# Reading a nanobody interface on a four-helix bundle

A lysine stands out from the helical surface of our target, a four-helix bundle protein from Bacteroidia, and three separate nanobody residues make polar contacts with it. The binding verdicts that follow come from computation rather than experiment, as do the structures.

Target: MNQFKLDDLEVYLIAMELGDIVWDITVQWDSFSKFTLGKQVVKSADSIANNISEGYGRFSNKENIHFCYIARGSLFETATALKKATGRGLIDPEKSIILESIINKLFPKLNSYINHLKKITNQQLNQPTIKPINQ

Starting nanobody: EVQLVESGGGLVQAGGFLRLSCELRGSTFSISDMAWFRQAPGKEREFVAGMNSDGRTLEFVKGRFTISRDNAKSTVYLQMSSLKPEDTAIYFCARGDPGLVISGEEFWEYWGRGTQVTVSS

Here is the predicted structure of the unmutated complex.
């Protein structure tokens, strides 16, 4: 019932929302835009949540941090591609506002999550033994 | 060469107001996204407000700072009101390619030299 904590992770849920909106926008594009910029941005947007999820499933917090950095790289790539799409007139103004809001929320949330994991990792290095978190 | 020239900074008492200006030279203003960032002593540069080439805004100082633009003058403004001592900083104008207004400083290619704003109590 409360056994799947990934669905409670706010940064993951925001990343999932971004991926879904990017999908909904890009499937509407003409073939040229869809198979060029669309293909790139769908891949990078989905990679954000996928890498957060991959890190969450790893045993060590150190590995989790590594995947969160990969997710942050995908977030930078996604933000860049969406700037290009907006500048090329591929995203209507209402969707542009939503995307901008989500991206500007996601960056600090991901950085906060990474910093939290770093603090836990440092605490574990300074303590004799900490049992793994079971989820 | 792209140049951004900020002006309008200065010393002001708490509760006061200032209007910062930034003129874009050497690039087409009508297709430029414009932003204001600030940097207080010993702190990282932080986003204050931005406006895309279509006039849509993103403002981080809730209810106190408003960004606007005048395409005829190739100038972006930051209207600052209800100023507080914590607003003391160097204010930088930035220009980016058209698109979404993203608050990360790495998304802004061209920067002015900055204008000092000092708010005394």
């Amino acid at each position: 019932m409360n056994q799947f904590k990934l669905d409670d992770l706010e940064v993951y849920l925001i990343a999932m929302e971004l991926g879904d909106i990017v999908w909904d926008i890009t499937v509407q594009w003409d073939s040229f835009s869809k198979f060029t910029l669309g293909k790139q941005v769908v891949k990078s947007a989905d990679s954000i949540a996928n890498n957060i999820s991959e890190g969450y499933g790893r045993f060590s917090n150190k590995e989790n941090i590594h995947f969160c950095y990969i997710a942050r790289g995908s977030l930078f790539e996604t933000a860049t591609a969406l700037k290009k799409a907006t500048g090329r007139g591929l995203i209507d103004p209402e969707k542009s506002i939503i995307l901008e809001s989500i991206i500007n929320k996601l960056f600090p949330k991901l950085n906060s999550y990474i910093n939290h994991l770093k603090k836990i990792t440092n605490q574990q290095l300074n303590q004799p033994t900490i049992k793994p978190i079971n989820q | 060469e792209v140049q951004l020239v900020e002006s309008g900074g200065g010393l002001v008492q708490a509760g006061g107001f200032l209007r910062l200006s930034c003129e874009l030279r050497g690039s087409t203003f009508s297709i430029s996204d414009m932003a204001w960032f600030r940097q207080a002593p010993g702190k990282e540069r932080e986003f204050v407000a931005g406006m895309n080439s279509d006039g849509r805004t993103l403002e981080f100082v809730k209810g106190r700072f408003t960004i606007s633009r005048d395409n005829a003058k190739s100038t972006v403004y930051l209207q600052m009101s209800s100023l507080k001592p914590e607003d003391t900083a160097i204010y930088f104008c930035a220009r980016g390619d058209p698109g979404l207004v993203i608050s990360g400083e790495e998304f802004w290619e061209y920067w002015g030299r900055g204008t000092q704003v000092t708010v005394s109590s």

Numbering runs sequentially along each chain, not by an antibody scheme. That lysine is target K83, met by binder D33 and the backbones of binder D97 and L100. Each trial makes one mutation in the reference, meaning the best design so far.

## Trial 1: V101I

Binder V101, in CDR3, hydrogen-bonds through its backbone to target E100 and N104. Does V101I impair binding?

Prediction: No, it improves binding. Isoleucine keeps both bonds and also rests against target E100, probably because its extra carbon reaches the glutamate's nonpolar stem. This variant becomes the reference.

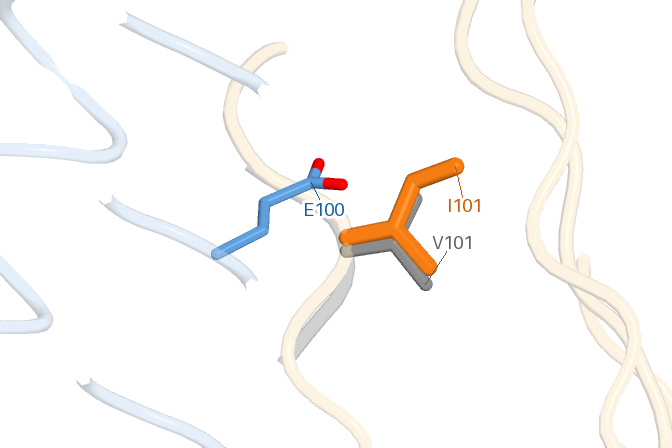
V101I beside target E100, with the old side chain gray, the new one orange and the target's residues blue. Here and below, any dashes link polar atoms that lie close in one sampled model; the text counts only contacts that most of the models share.

## Trial 2: S103N

Binder S103, in CDR3, hydrogen-bonds to target N104 through both backbone and side chain. Would S103N bind more weakly than the reference, or more strongly?

Prediction: Much more weakly, most likely. No reliable binding arrangement emerges. Asparagine is also polar, but its amide may not reproduce the geometry of serine's hydroxyl. We keep serine.

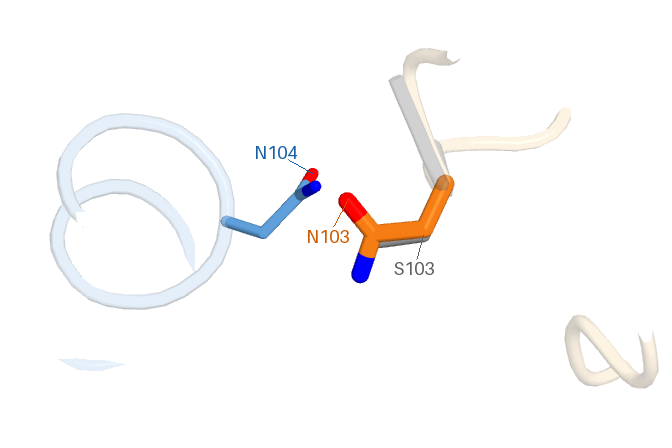
S103N overlaid on the reference pose, with target N104.

## Trial 3: L100F

Binder L100, in CDR3, nestles among target L82, K83, T86, S96 and E100, its backbone bonded to K83. Where does L100F stand relative to the reference?

Prediction: Far behind it. Phenylalanine keeps the backbone bond and reaches target I103 but loses S96. A rigid ring may suit this hollow less well than a branched chain, so leucine stays.

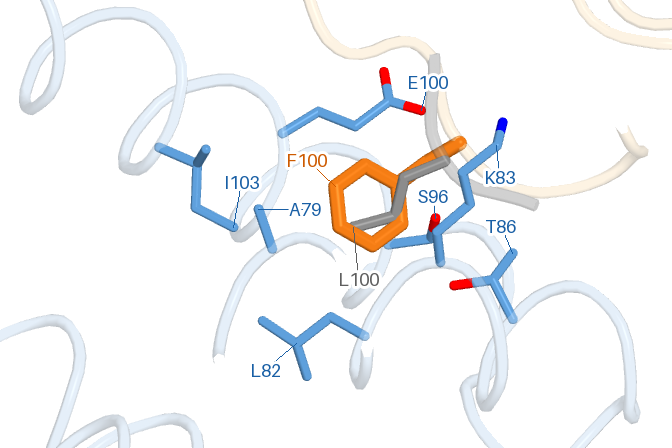
L100F among target A79, L82, K83, T86, S96, E100 and I103.

## Trial 4: F107I

The binder's F107, in CDR3, lies against target F76, A79 and the target's own F107. After F107I, does the nanobody bind more or less avidly?

Prediction: Far less avidly, it seems, and it cannot be placed with confidence. Isoleucine is hydrophobic too, so the patch probably wants a broad aromatic face. The ring is retained.

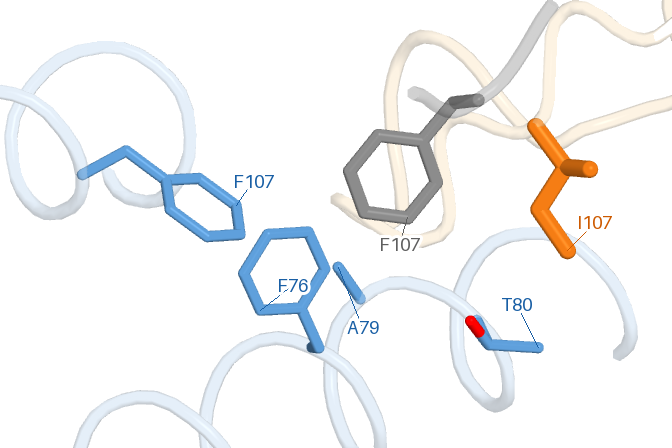
F107I overlaid on the reference pose, with target F76, A79, T80 and F107.

## Trial 5: L58S

Binder L58, in CDR2, only grazes target N104. Does L58S damage binding?

Prediction: It does; binding suffers badly. Serine makes no lasting target contact, and the nanobody shifts position. So faint a contact hardly explains the loss; perhaps leucine, which we keep, supports the neighboring binding loop.

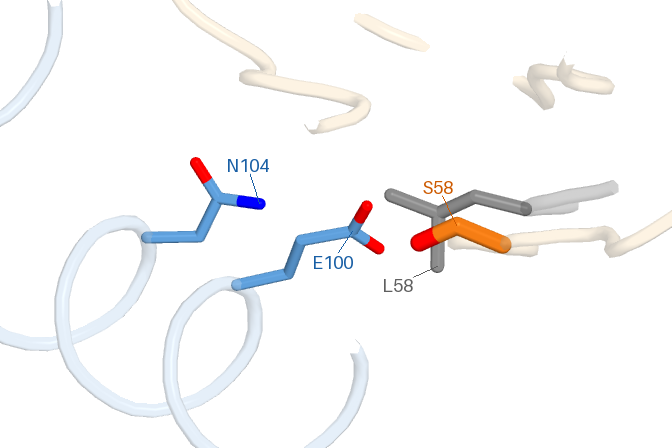
L58S near target E100 and N104.

## Trial 6: E106L

Binder E106, in CDR3, leans on target F76. Would the nanobody bind better or worse after E106L?

Prediction: Worse, apparently. Leucine might seem a natural partner for an aromatic ring, and it does still touch target F76, but it adds nothing new. The contacts leave the decline unexplained, and glutamate remains.

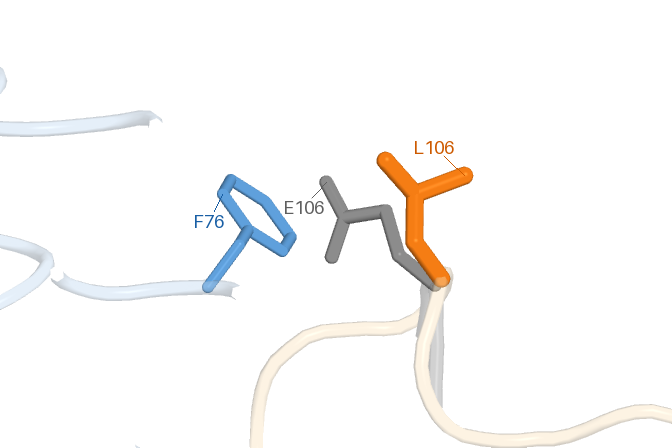
L106 replacing binder E106 beside target F76.

## Trial 7: R56H

Binder R56, in CDR2, lies along target I97 and forms a salt bridge with target E100. Does R56H impair binding?

Prediction: Yes, binding is impaired. Histidine still meets I97, but a hydrogen bond to E100 replaces the salt bridge. Shorter and mostly uncharged, it is probably a poorer partner for the carboxylate. Arginine stays.

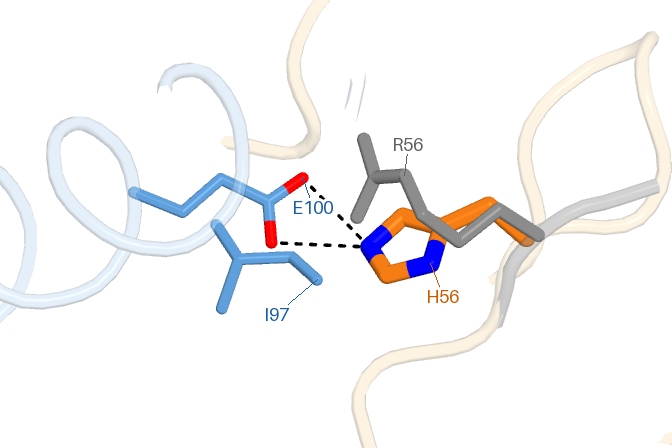
R56H with target I97 and E100.

## Trial 8: F107K

We return to binder F107 and its partners, target F76, A79 and F107. Would F107K bind more weakly than the reference, or more strongly?

Prediction: Much more weakly, most likely, with no dependable placement on the target. Lysine can pair with aromatic rings, but like isoleucine it lacks the flat face this patch seems to prefer. Phenylalanine stays.

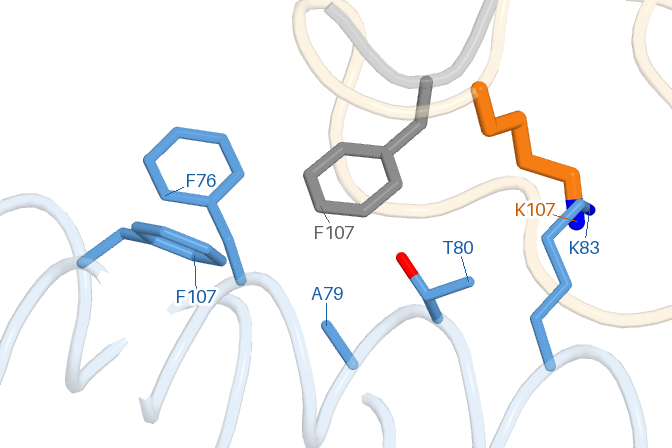
F107K overlaid on the reference pose, with target F76, A79, T80, K83 and F107.

## Trial 9: S103K

Binder S103 holds target N104 by its backbone and its hydroxyl. Where does S103K stand relative to the reference?

Prediction: About level with it. Lysine keeps the backbone bond and trades the side-chain bond for packing against N104. Binder I102 gains contact with target I103, while binder L100 loses target E100. These exchanges may cancel, and they show that the hydroxyl is replaceable. The reference is unchanged.

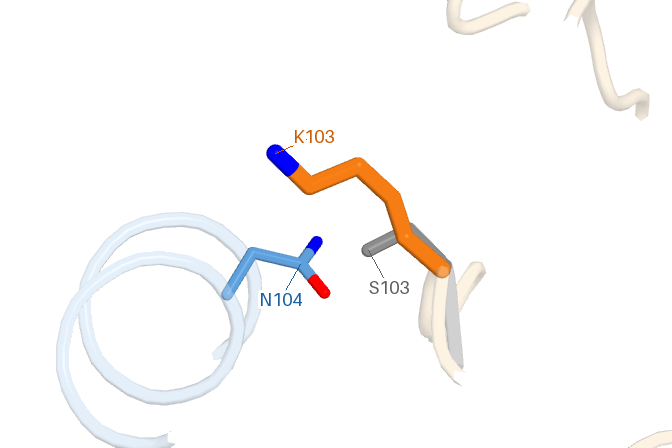
S103K beside target N104.

## Trial 10: R56Y

Binder R56 spans target I97 and the charge of target E100. After R56Y, does the nanobody bind more or less avidly?

Prediction: Far less avidly, it seems; no convincing complex forms. Like histidine, tyrosine gives up arginine's charge and flexibility, and its larger ring may be harder to accommodate. We keep arginine.

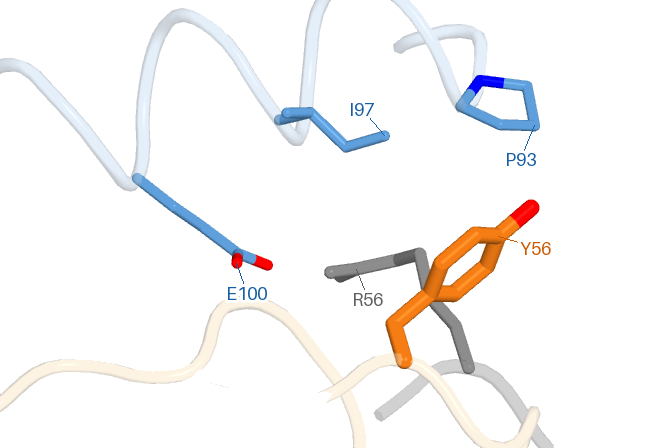
R56Y near target P93, I97 and E100.

## Trial 11: D33Y

Binder D33, in CDR1, forms a salt bridge with target K83. Does D33Y damage binding?

Prediction: It does, severely, and the nanobody's position becomes uncertain. Tyrosine removes the lysine's countercharge and adds bulk, either of which could be responsible. Aspartate remains.

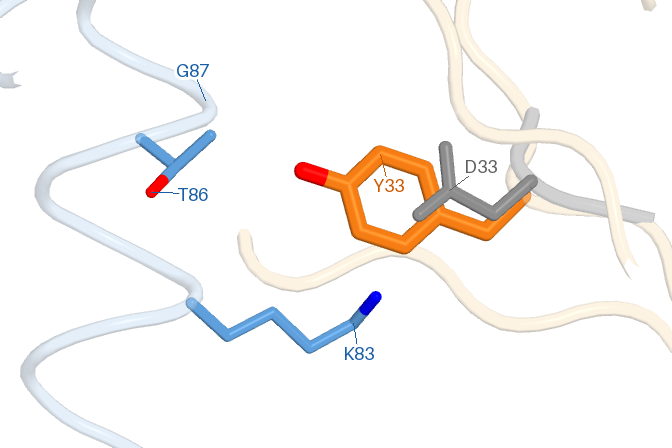
D33Y overlaid on the reference pose, with target K83, T86 and G87.

## Trial 12: G104R

Binder G104, in CDR3, has no persistent contact with the target. Would the nanobody bind better or worse after G104R?

Prediction: Better. Arginine settles against target F107, and the binder's F107 gains contact with target T80. A long, positively charged side chain suits an aromatic face, so a cation–π interaction is plausible. The new reference carries both V101I and G104R.

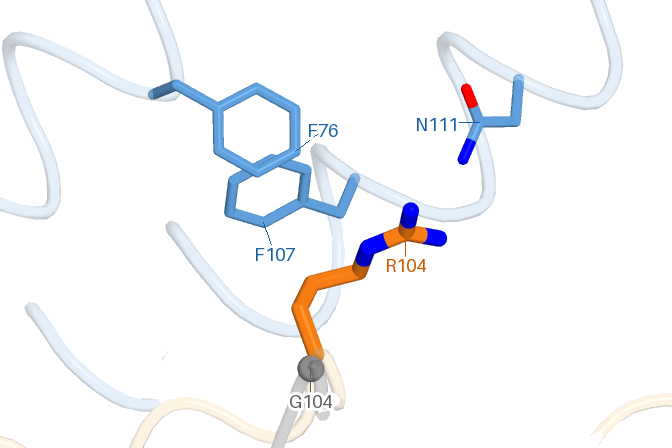
G104R with target F76, F107 and N111.

## Trial 13: I31T

Binder I31, in CDR1, makes no regular contact with the target. Does I31T impair binding?

Prediction: Yes, binding is greatly impaired, and no trustworthy arrangement is found. Target contacts cannot account for this. Isoleucine may help hold the nanobody's own loops in shape, and we retain it.

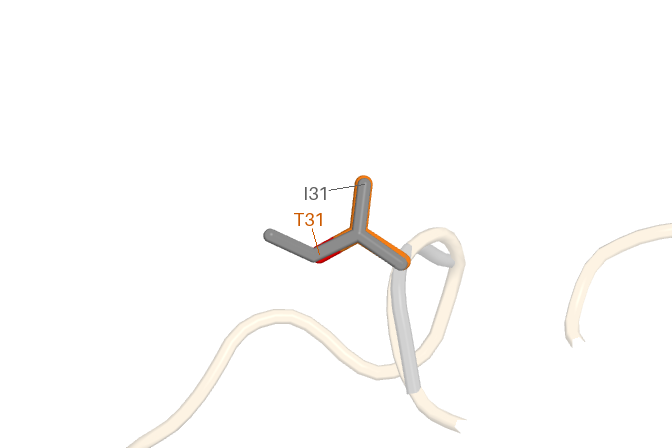
I31T overlaid on the reference pose, with no target residue close enough to draw.

## Trial 14: L100F

In the present reference, binder L100 touches target L82, T86 and S96, its backbone still bonded to K83. In this setting, would L100F bind more weakly or more strongly?

Prediction: Much more weakly, most likely. The ring keeps those contacts and adds packing with target K83, L99 and E100, but binder F107 loses target T80. Touching more residues need not mean fitting better, and the ring may unsettle the loop. Leucine stays.

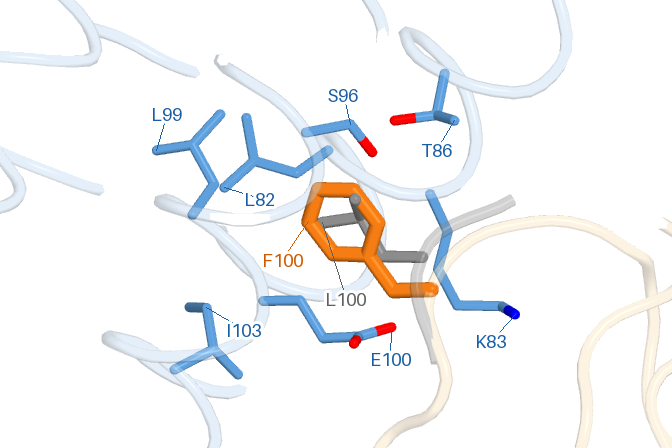
L100F among target L82, K83, T86, S96, L99, E100 and I103.

## Trial 15: S103R

Binder S103 now packs against target N104 as well as hydrogen-bonding to it. Where does S103R stand relative to the reference?

Prediction: Far behind it. The nanobody moves, and arginine instead touches target D20 and D24, forming a salt bridge and a backbone hydrogen bond with D24. Since lysine was tolerated in the earlier reference, length or charge alone is an unlikely cause; the branched ends of arginine and asparagine may fit poorly by N104. Serine remains.

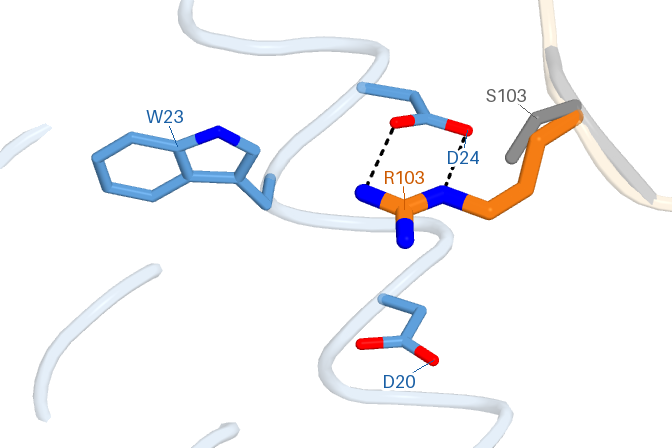
S103R with target D20, W23 and D24, the old binder overlaid on the new pose.

## Trial 16: P98L

Binder P98, in CDR3, just brushes target K83 and G87. After P98L, does the nanobody bind more or less avidly?

Prediction: Far less avidly, it seems. Leucine and binder F107 both come to rest against K83, but the lysine loses its salt bridge to binder D33 and its bonds to the binder's D97 and L100 backbones. Proline, which we keep, probably shapes the loop to receive it.

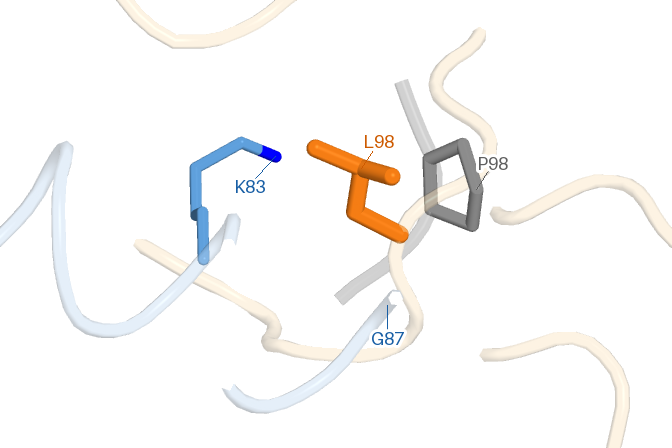
P98L with target K83 and G87.

## Trial 17: R104D

Binder R104 rests against target F107. Does R104D damage binding?

Prediction: It does; binding suffers. Aspartate still touches the ring, while binder F107 exchanges target T80 for K83. A short, negative side chain is probably a poorer match for an aromatic face, so arginine stays.

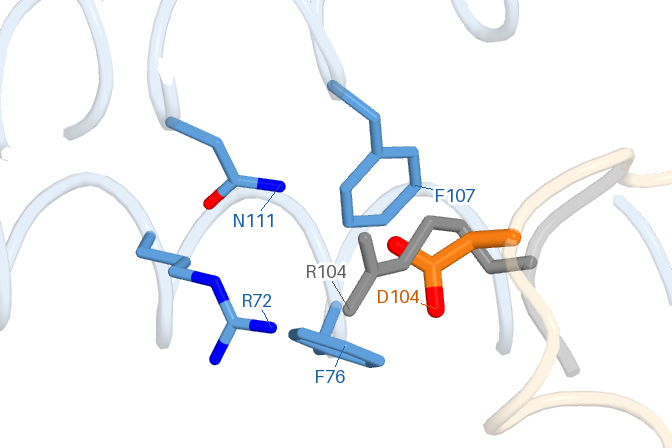
R104D with target R72, F76, F107 and N111.

## The resulting design

The best design combines V101I and G104R. It is predicted to bind far better than the starting nanobody, though its modelled interface is only moderately confident.

Final nanobody: EVQLVESGGGLVQAGGFLRLSCELRGSTFSISDMAWFRQAPGKEREFVAGMNSDGRTLEFVKGRFTISRDNAKSTVYLQMSSLKPEDTAIYFCARGDPGLIISREEFWEYWGRGTQVTVSS

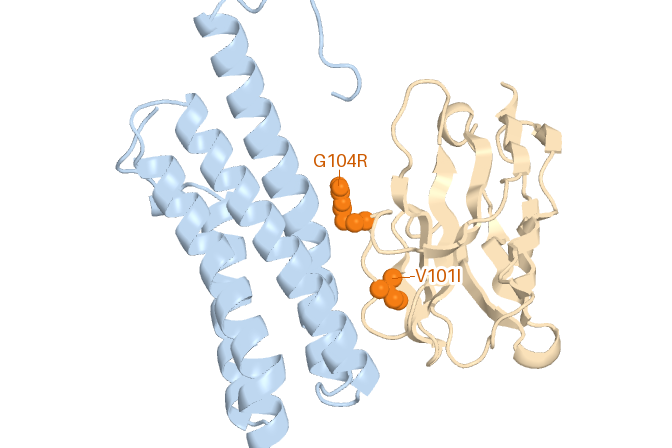
The whole final complex, with the target pale blue, the binder pale orange and the side chains that differ from the start as orange spheres.

## What this target wants

Around target K83, the predictions favor aspartate at binder position 33 and proline at 98, with the backbones of binder D97 and L100 available for hydrogen bonds. Position 100 does better with leucine than with phenylalanine.

Along target E100 and N104, they favor isoleucine at binder 101 and serine at 103, where lysine appears tolerable but asparagine and arginine do not. Arginine is preferred to either ring tried at binder 56, although in the final model it touches target I97 without the salt bridge to E100.

At the aromatic patch of target F76 and F107, they favor phenylalanine at binder 107, arginine over glycine or aspartate at 104, and glutamate over leucine at 106.

The predictions argue against trading the polar bonds to target K83 for packing, and against making binder I31 or L58 smaller and more polar, however little of the target those residues touch.